# Edits to a nanobody against a DUF4265 domain-containing protein

Target, a DUF4265 domain-containing protein from Gammaproteobacteria: MIKDVSIVFPGEGLTTGCEVEEIGKDLYILREHPLMSDSAMYGDTIEAVEDSPGQIRFVKVVQESDSQMYDFILTKEIVESEQFKKLKVRLSDNNIFWQNDFGGCFTCFVPQGCSIDIEHEIKQIIT

Starting binder, a nanobody (VHH): DVQLQASGGGSVQAGGSLRLSCVASQNINDDTQGGWYRQVPGSQRERVALIFRDFINYAGSVEGRFTISRDNAKNSIYLQMNNLKPEDSAVYYCRAVIVFAYWGQGTQVTVSS

The two are predicted to dock like this:
Amino acid sequence: MIKDVSIVFPGEGLTTGCEVEEIGKDLYILREHPLMSDSAMYGDTIEAVEDSPGQIRFVKVVQESDSQMYDFILTKEIVESEQFKKLKVRLSDNNIFWQNDFGGCFTCFVPQGCSIDIEHEIKQIIT
Amino acid sequence: DVQLQASGGGSVQAGGSLRLSCVASQNINDDTQGGWYRQVPGSQRERVALIFRDFINYAGSVEGRFTISRDNAKNSIYLQMNNLKPEDSAVYYCRAVIVFAYWGQGTQVTVSS
Repeated sequence: MIKDVSIVFPGEGLTTGCEVEEIGKDLYILREHPLMSDSAMYGDTIEAVEDSPGQIRFVKVVQESDSQMYDFILTKEIVESEQFKKLKVRLSDNNIFWQNDFGGCFTCFVPQGCSIDIEHEIKQIIT
Repeated sequence: DVQLQASGGGSVQAGGSLRLSCVASQNINDDTQGGWYRQVPGSQRERVALIFRDFINYAGSVEGRFTISRDNAKNSIYLQMNNLKPEDSAVYYCRAVIVFAYWGQGTQVTVSS
């Protein structure tokens, strides 16, 4: 069952919202990247304990995603450009998850074996 | 490309202080995501501090002892480390996201009892 929760990351002193899929007792797949977290990323399976309705407390990653995460900070001009919009469509068409946050934060999760060089693609847009 | 130059590490006794500096070769601003990470041999890097616009965050193990700051005029990100403990010994790396993510070369911090 997919739902939106707040995840408390005690070691990081961080609480952030995240879409998760509950797959068993205290087991969740992250269906969105928990913004600002360094403990877990999109696609990870985590162990977490529900402290109150809609809030879970991170314990550990039990299975890592096979993707490499890339972070970018893009200007509003780039985020709204046709070139960037086309890139996002192409990433989605190739099953590459991406997430825009806070006007310019762009995170991309490139699976192992994918030939797309996301850093090169972004460089072509900003030049 | 951007180069980050980390400095300020060294040896201190427990209870001591050090200030780490990370100088970027390009201008930084409030939209630059800055961070400090540390790594002991055989372990993964862990983030100890993050600064991004109004958001400042610390690992629980350093909160209250470490302070991250940014000086845009000096293209620098700092980590003030107070009340150092032996378990703070590590190589410290700065990271900045200026469109792309960049890493400094690291600076060794050694805290003896």

The site on the target comprised strand residues Gly13, Leu14, Asp71 to Leu74, Phe102 and Cys105, loop residues Gly11, Glu12, Met36 to Asp38 and Gly103, and a helical stretch including Glu119, Lys123 and Ile126. The starting binder met it with CDR2, CDR3 and framework residues Arg47 and Gly60. Numbering is sequential along each chain, not by an antibody scheme. All structures were modelled, and every binding outcome is a prediction drawn from those models, not a measurement.

## 1. V99S

In short, V99S likely left binding unchanged. Binder Val99, in CDR3, formed a backbone-to-backbone hydrogen bond with target Ile73, and serine kept it, as might be expected of a bond that needs no side chain. Contacts elsewhere shifted in both directions, and the starting design was retained.

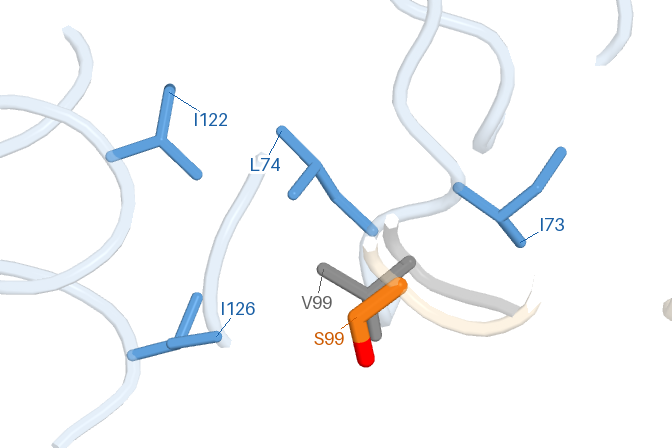
V99S near target Ile73, Leu74, Ile122 and Ile126, with the old side chain gray, the new one orange and target residues blue. In every panel, a dashed line is a polar contact in that particular model; a bond that most other predictions lack is treated as absent in the text.

## 2. R95Y

Predicted affinity after R95Y was far lower. Binder Arg95, in CDR3, had formed a salt bridge with target Asp71, and the variant had no reliable pose. Tyrosine is uncharged, so loss of that pairing was the likely cause.

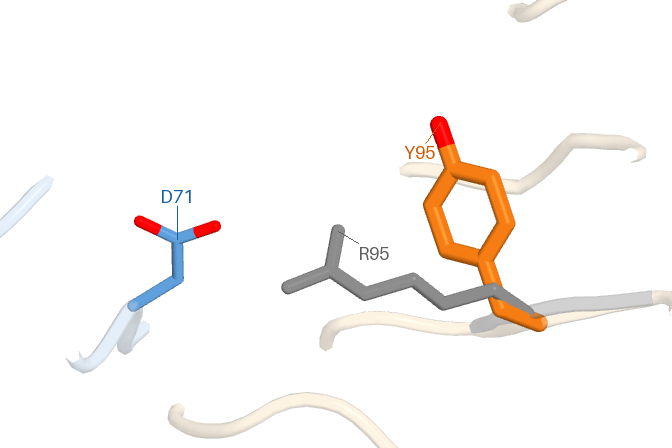
R95Y laid onto the earlier design's pose, beside target Asp71.

## 3. F52E

F52E probably impaired binding severely. The ring of binder Phe52, in CDR2, had rested against target Met36, Ile73 and Cys105. With glutamate the complex could not be modelled confidently, plausibly because this nonpolar patch offered nothing to offset burying a charge.

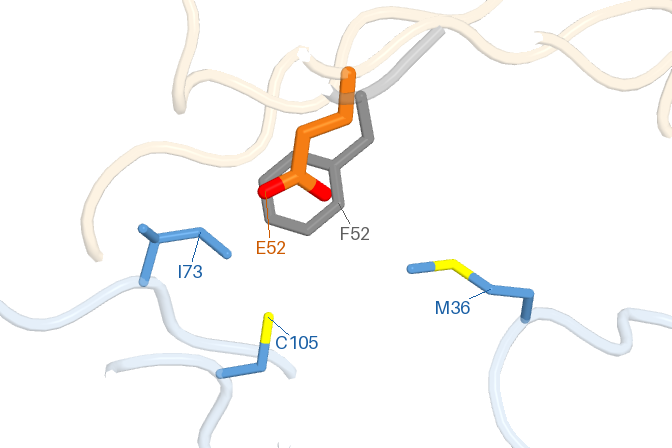
F52E laid onto the earlier design's pose, with target Met36, Ile73 and Cys105.

## 4. L50I

The L50I variant was predicted to bind more weakly than the best design so far. Binder Leu50, in CDR2, had packed against target Met36, whereas the variant's placement was uncertain. Isoleucine matches leucine in size but branches closer to the backbone, suggesting that shape mattered here.

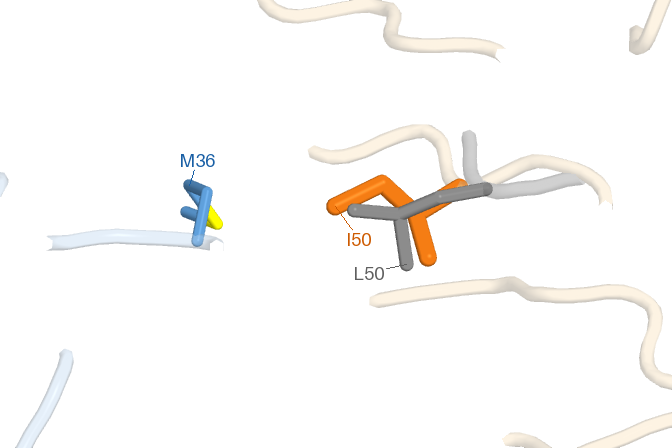
L50I beside target Met36.

## 5. F52V

For F52V, the prediction was much worse binding. No dependable pose emerged. Valine kept binder position 52 nonpolar but was probably too short to span target Met36, Ile73 and Cys105 as the ring had.

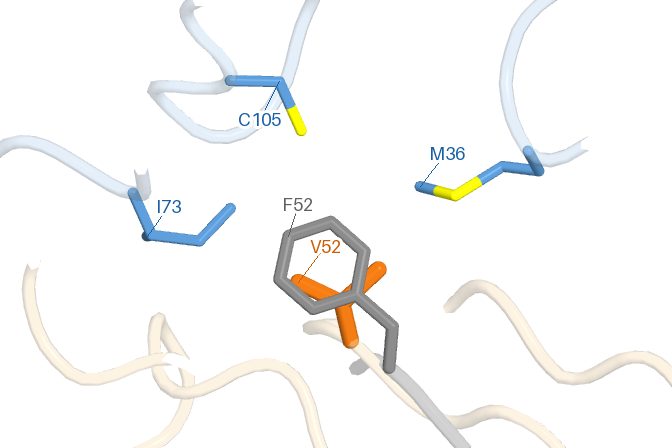
F52V with target Met36, Ile73 and Cys105.

## 6. A59H

Computed affinity rose with A59H, and the variant became the best design so far. Binder Ala59, in CDR2, had only grazed target Gly11 and Glu12, and histidine grazed just Gly11. Elsewhere, binder Arg47 gained a backbone hydrogen bond with target Asp38. That bond had also appeared with V99S without a net benefit, so the contacts did not clearly explain the gain.

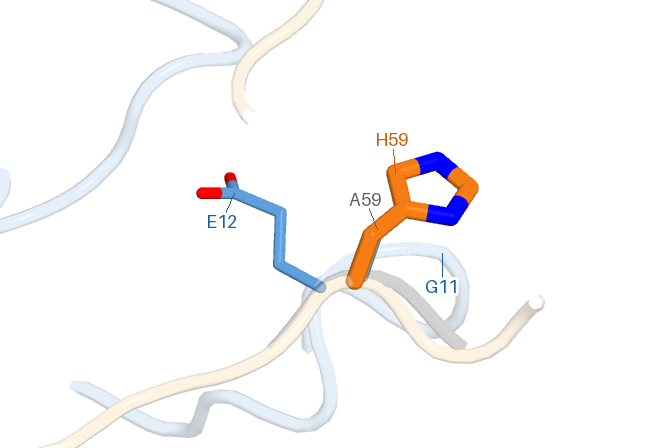
A59H near target Gly11 and Glu12.

## 7. F52L

F52L was a probable impairment to binding. Where binder Phe52 had packed against target Met36, Ile73 and Cys105, leucine made only glancing contact with Met36, Phe102 and Cys105. It apparently reached far enough to preserve a pose but could not replace the ring's broad surface.

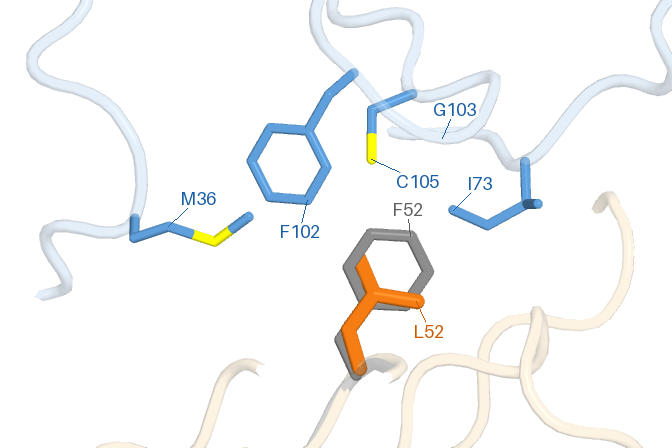
F52L among target Met36, Ile73, Phe102, Gly103 and Cys105.

## 8. F55M

The F55M variant was a weaker predicted binder than the best design so far. At binder position 55, in CDR2, both phenylalanine and methionine packed against target Met36. Methionine's flexibility may have carried a cost, but the contacts themselves did not account for the decline.

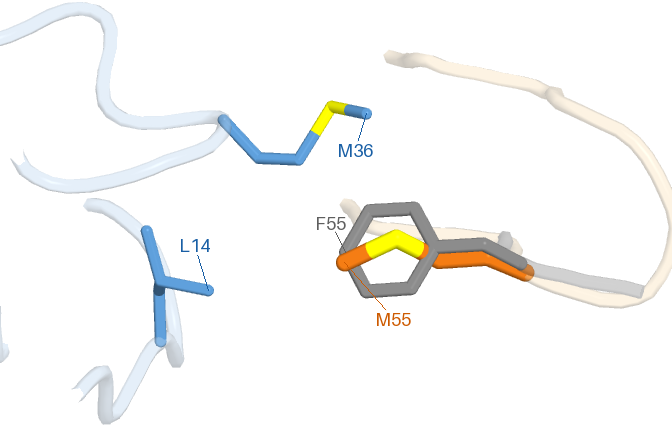
F55M near target Leu14 and Met36.

## 9. F100G

In brief, F100G likely made binding far worse. Binder Phe100, in CDR3, had lain against target Phe72 and the helix residues Glu119, Ile122 and Lys123, and the variant could not be placed with confidence. Glycine presumably left that surface uncovered and may also have loosened the loop.

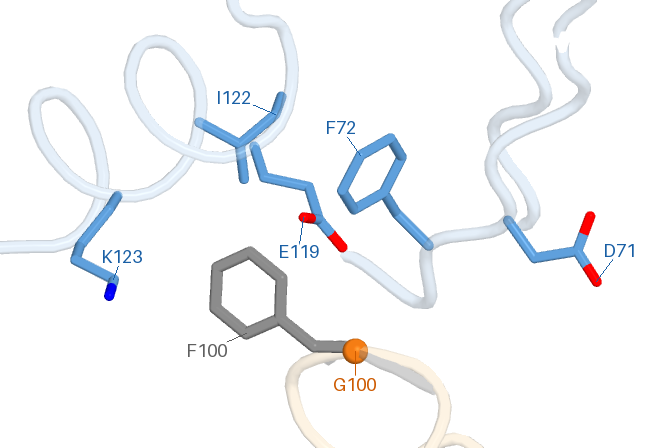
F100G laid onto the earlier design's pose, with target Asp71, Phe72, Glu119, Ile122 and Lys123.

## 10. D31L, V97I and F100A

Predicted affinity fell sharply when D31L, V97I and F100A were combined, and no reliable pose remained. Binder Asp31, in CDR1, had only brushed target Ile73. In the binder's CDR3, Val97 had packed against target Asp71, Phe72 and Ile73, and Phe100 against Phe72 and the helix. Given the F100G result, shortening residue 100 was a plausible cause, although the edits could not be separated here.

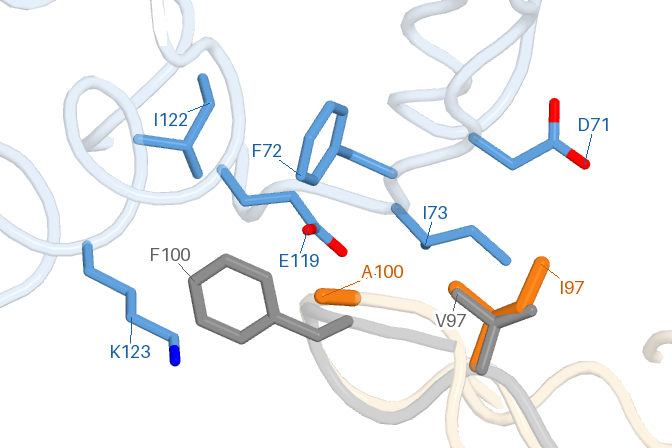
F100A and V97I with target Asp71, Phe72, Ile73, Glu119, Ile122 and Lys123.

## 11. F52I

F52I probably caused a large loss of binding. The packing of binder Phe52 against target Met36, Ile73 and Cys105 gave way to an uncertain pose. Isoleucine, like valine, fared worse than leucine, suggesting that branching next to the backbone was an especially poor substitute for the flat ring.

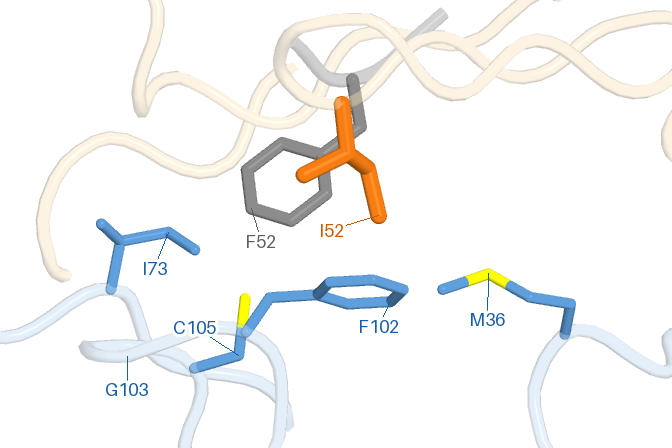
F52I among target Met36, Ile73, Phe102, Gly103 and Cys105.

## 12. V97I

The V97I variant was predicted to bind more strongly than the best design so far and replaced it, retaining A59H. Binder Ile97 packed against the same target residues as valine: Asp71, Phe72 and Ile73. Its extra carbon may have filled the space against this strand more closely. The result also pointed to the other edits as the source of the loss in variant 10.

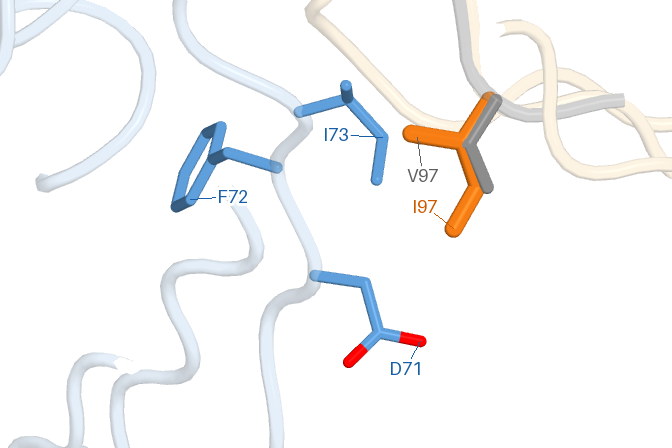
V97I against target Asp71, Phe72 and Ile73.

## 13. F55G

The prediction for F55G was far worse binding. Binder Phe55 had packed against target Met36, and without a side chain there, no trustworthy pose was found. Lost nonpolar contact and a more flexible CDR2 could both have contributed.

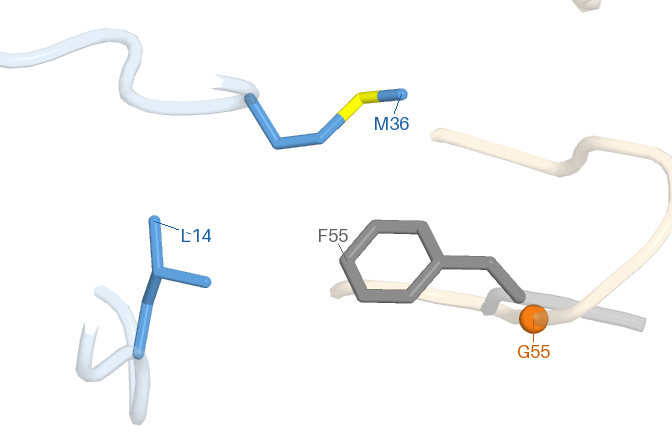
F55G laid onto the earlier design's pose, near target Leu14 and Met36.

## 14. H59F

Modelled affinity after H59F was much lower, and the variant lacked a confident placement. Binder His59 had made only marginal contact with target Gly11, which did not explain so large a loss. A bulkier ring with no polar atoms may have suited this position less than histidine or alanine did.

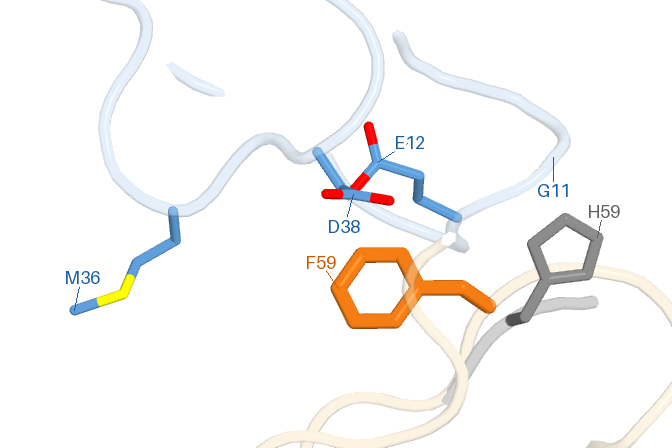
H59F laid onto the earlier design's pose, with target Gly11, Glu12, Met36 and Asp38.

## 15. L50D, F52L and R53K

Together, L50D, F52L and R53K probably impaired binding greatly. In the binder's CDR2, Leu50 had lightly touched target Met36, Arg53 had grazed Gly103, and Phe52 had packed against Met36, Ile73, Gly103 and Cys105. The variant had no dependable pose. F52L alone had already been unfavorable, and a charge near target Met36 may have added to the cost, but neither L50D nor R53K was tried singly.

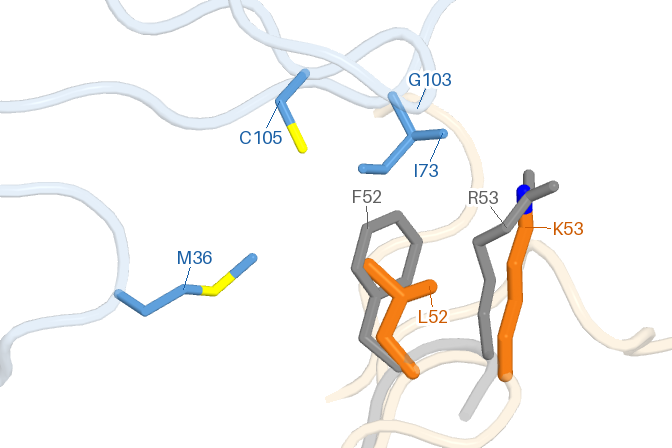
F52L and R53K laid onto the earlier design's pose, with target Met36, Ile73, Gly103 and Cys105.

## 16. F55I, N57L and F100M

The variant carrying F55I, N57L and F100M was a stronger predicted binder than the best design so far, and all three edits were carried forward. Binder Ile55 kept the packing against target Met36 and added Phe102. Binder Leu57, also in CDR2, exchanged asparagine's hydrogen bond to the target Glu12 backbone for packing against Leu14. Binder Met100 retained target Phe72, Glu119 and Lys123 but lost Ile122 and Ile126. Broader nonpolar contact by CDR2 may have outweighed those losses, though no single edit could be credited.

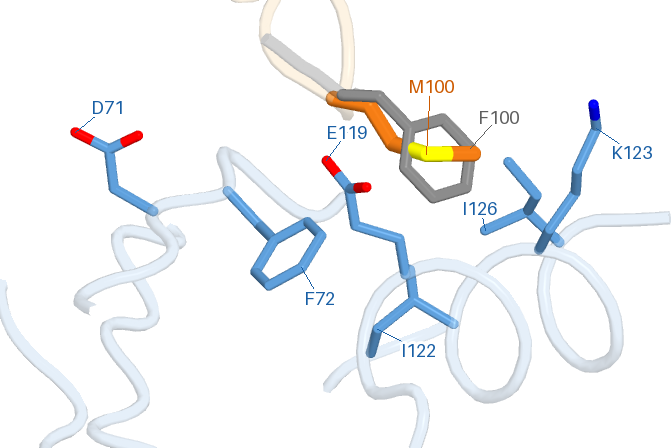
F100M with target Asp71, Phe72, Glu119, Ile122, Lys123 and Ile126.

## 17. R53M

In short, R53M likely made no difference to binding, and it was not kept. Binder Arg53 had packed against target Gly103 and hydrogen-bonded to its backbone, whereas methionine packed against target Phe102. Binder Phe52 also gained contact with target Gly103 and lost Met36. These exchanges appeared to balance.

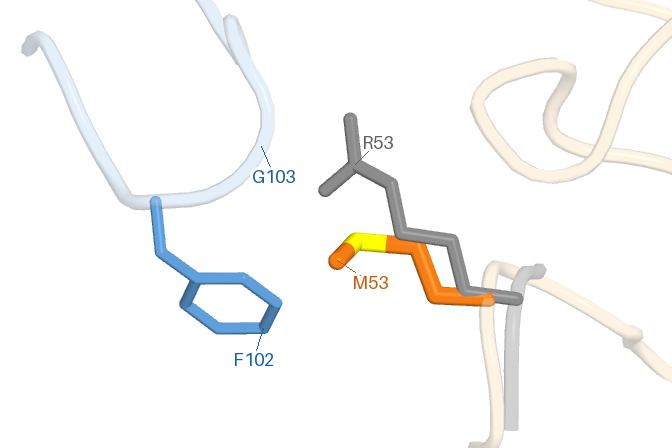
R53M beside target Phe102 and Gly103.

## Final design and target preferences

The best design overall was variant 16, carrying F55I, N57L, A59H, V97I and F100M. Its interface was modelled with confidence, and it was predicted to bind far better than the starting design.

Final binder: DVQLQASGGGSVQAGGSLRLSCVASQNINDDTQGGWYRQVPGSQRERVALIFRDIILYHGSVEGRFTISRDNAKNSIYLQMNNLKPEDSAVYYCRAIIVMAYWGQGTQVTVSS

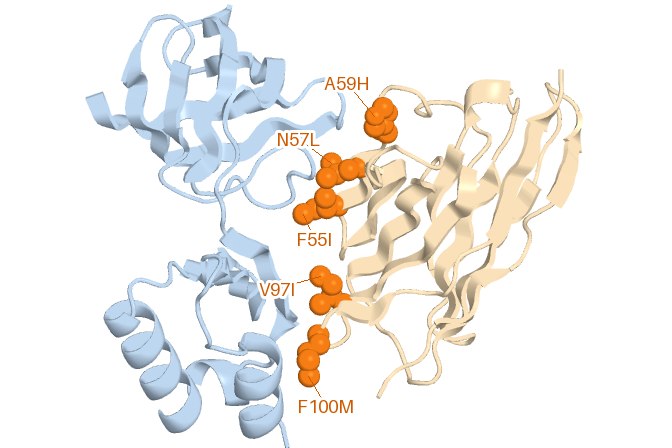
The final complex, with the target pale blue, the binder pale orange and side chains that differ from the start as orange spheres.

The predictions favored nonpolar cover of the target's Met36, Ile73, Phe102 and Cys105 by CDR2. Binder Phe52 outperformed every replacement tried, and leucine was preferred to isoleucine at position 50. Binder Ile55 and Leu57, the latter against target Leu14, were favored in combination with Met100.

In CDR3, the predictions favored Arg95 opposite target Asp71, isoleucine at 97 against target Phe72 and Ile73, and a large nonpolar side chain at 100 between Phe72 and the helix. At the target's Gly11 and Glu12 loop, binder Arg47 formed a salt bridge with Glu12 and binder Gly60 a backbone hydrogen bond with Gly11, though neither was edited. Histidine was the preferred residue at nearby binder position 59, while positions 53 and 99 tolerated methionine and serine, respectively.

The predictions argued against charged or aliphatic residues at binder position 52, glycine or methionine at 55, phenylalanine at 59, tyrosine in place of the charge at 95, and very small residues at 100.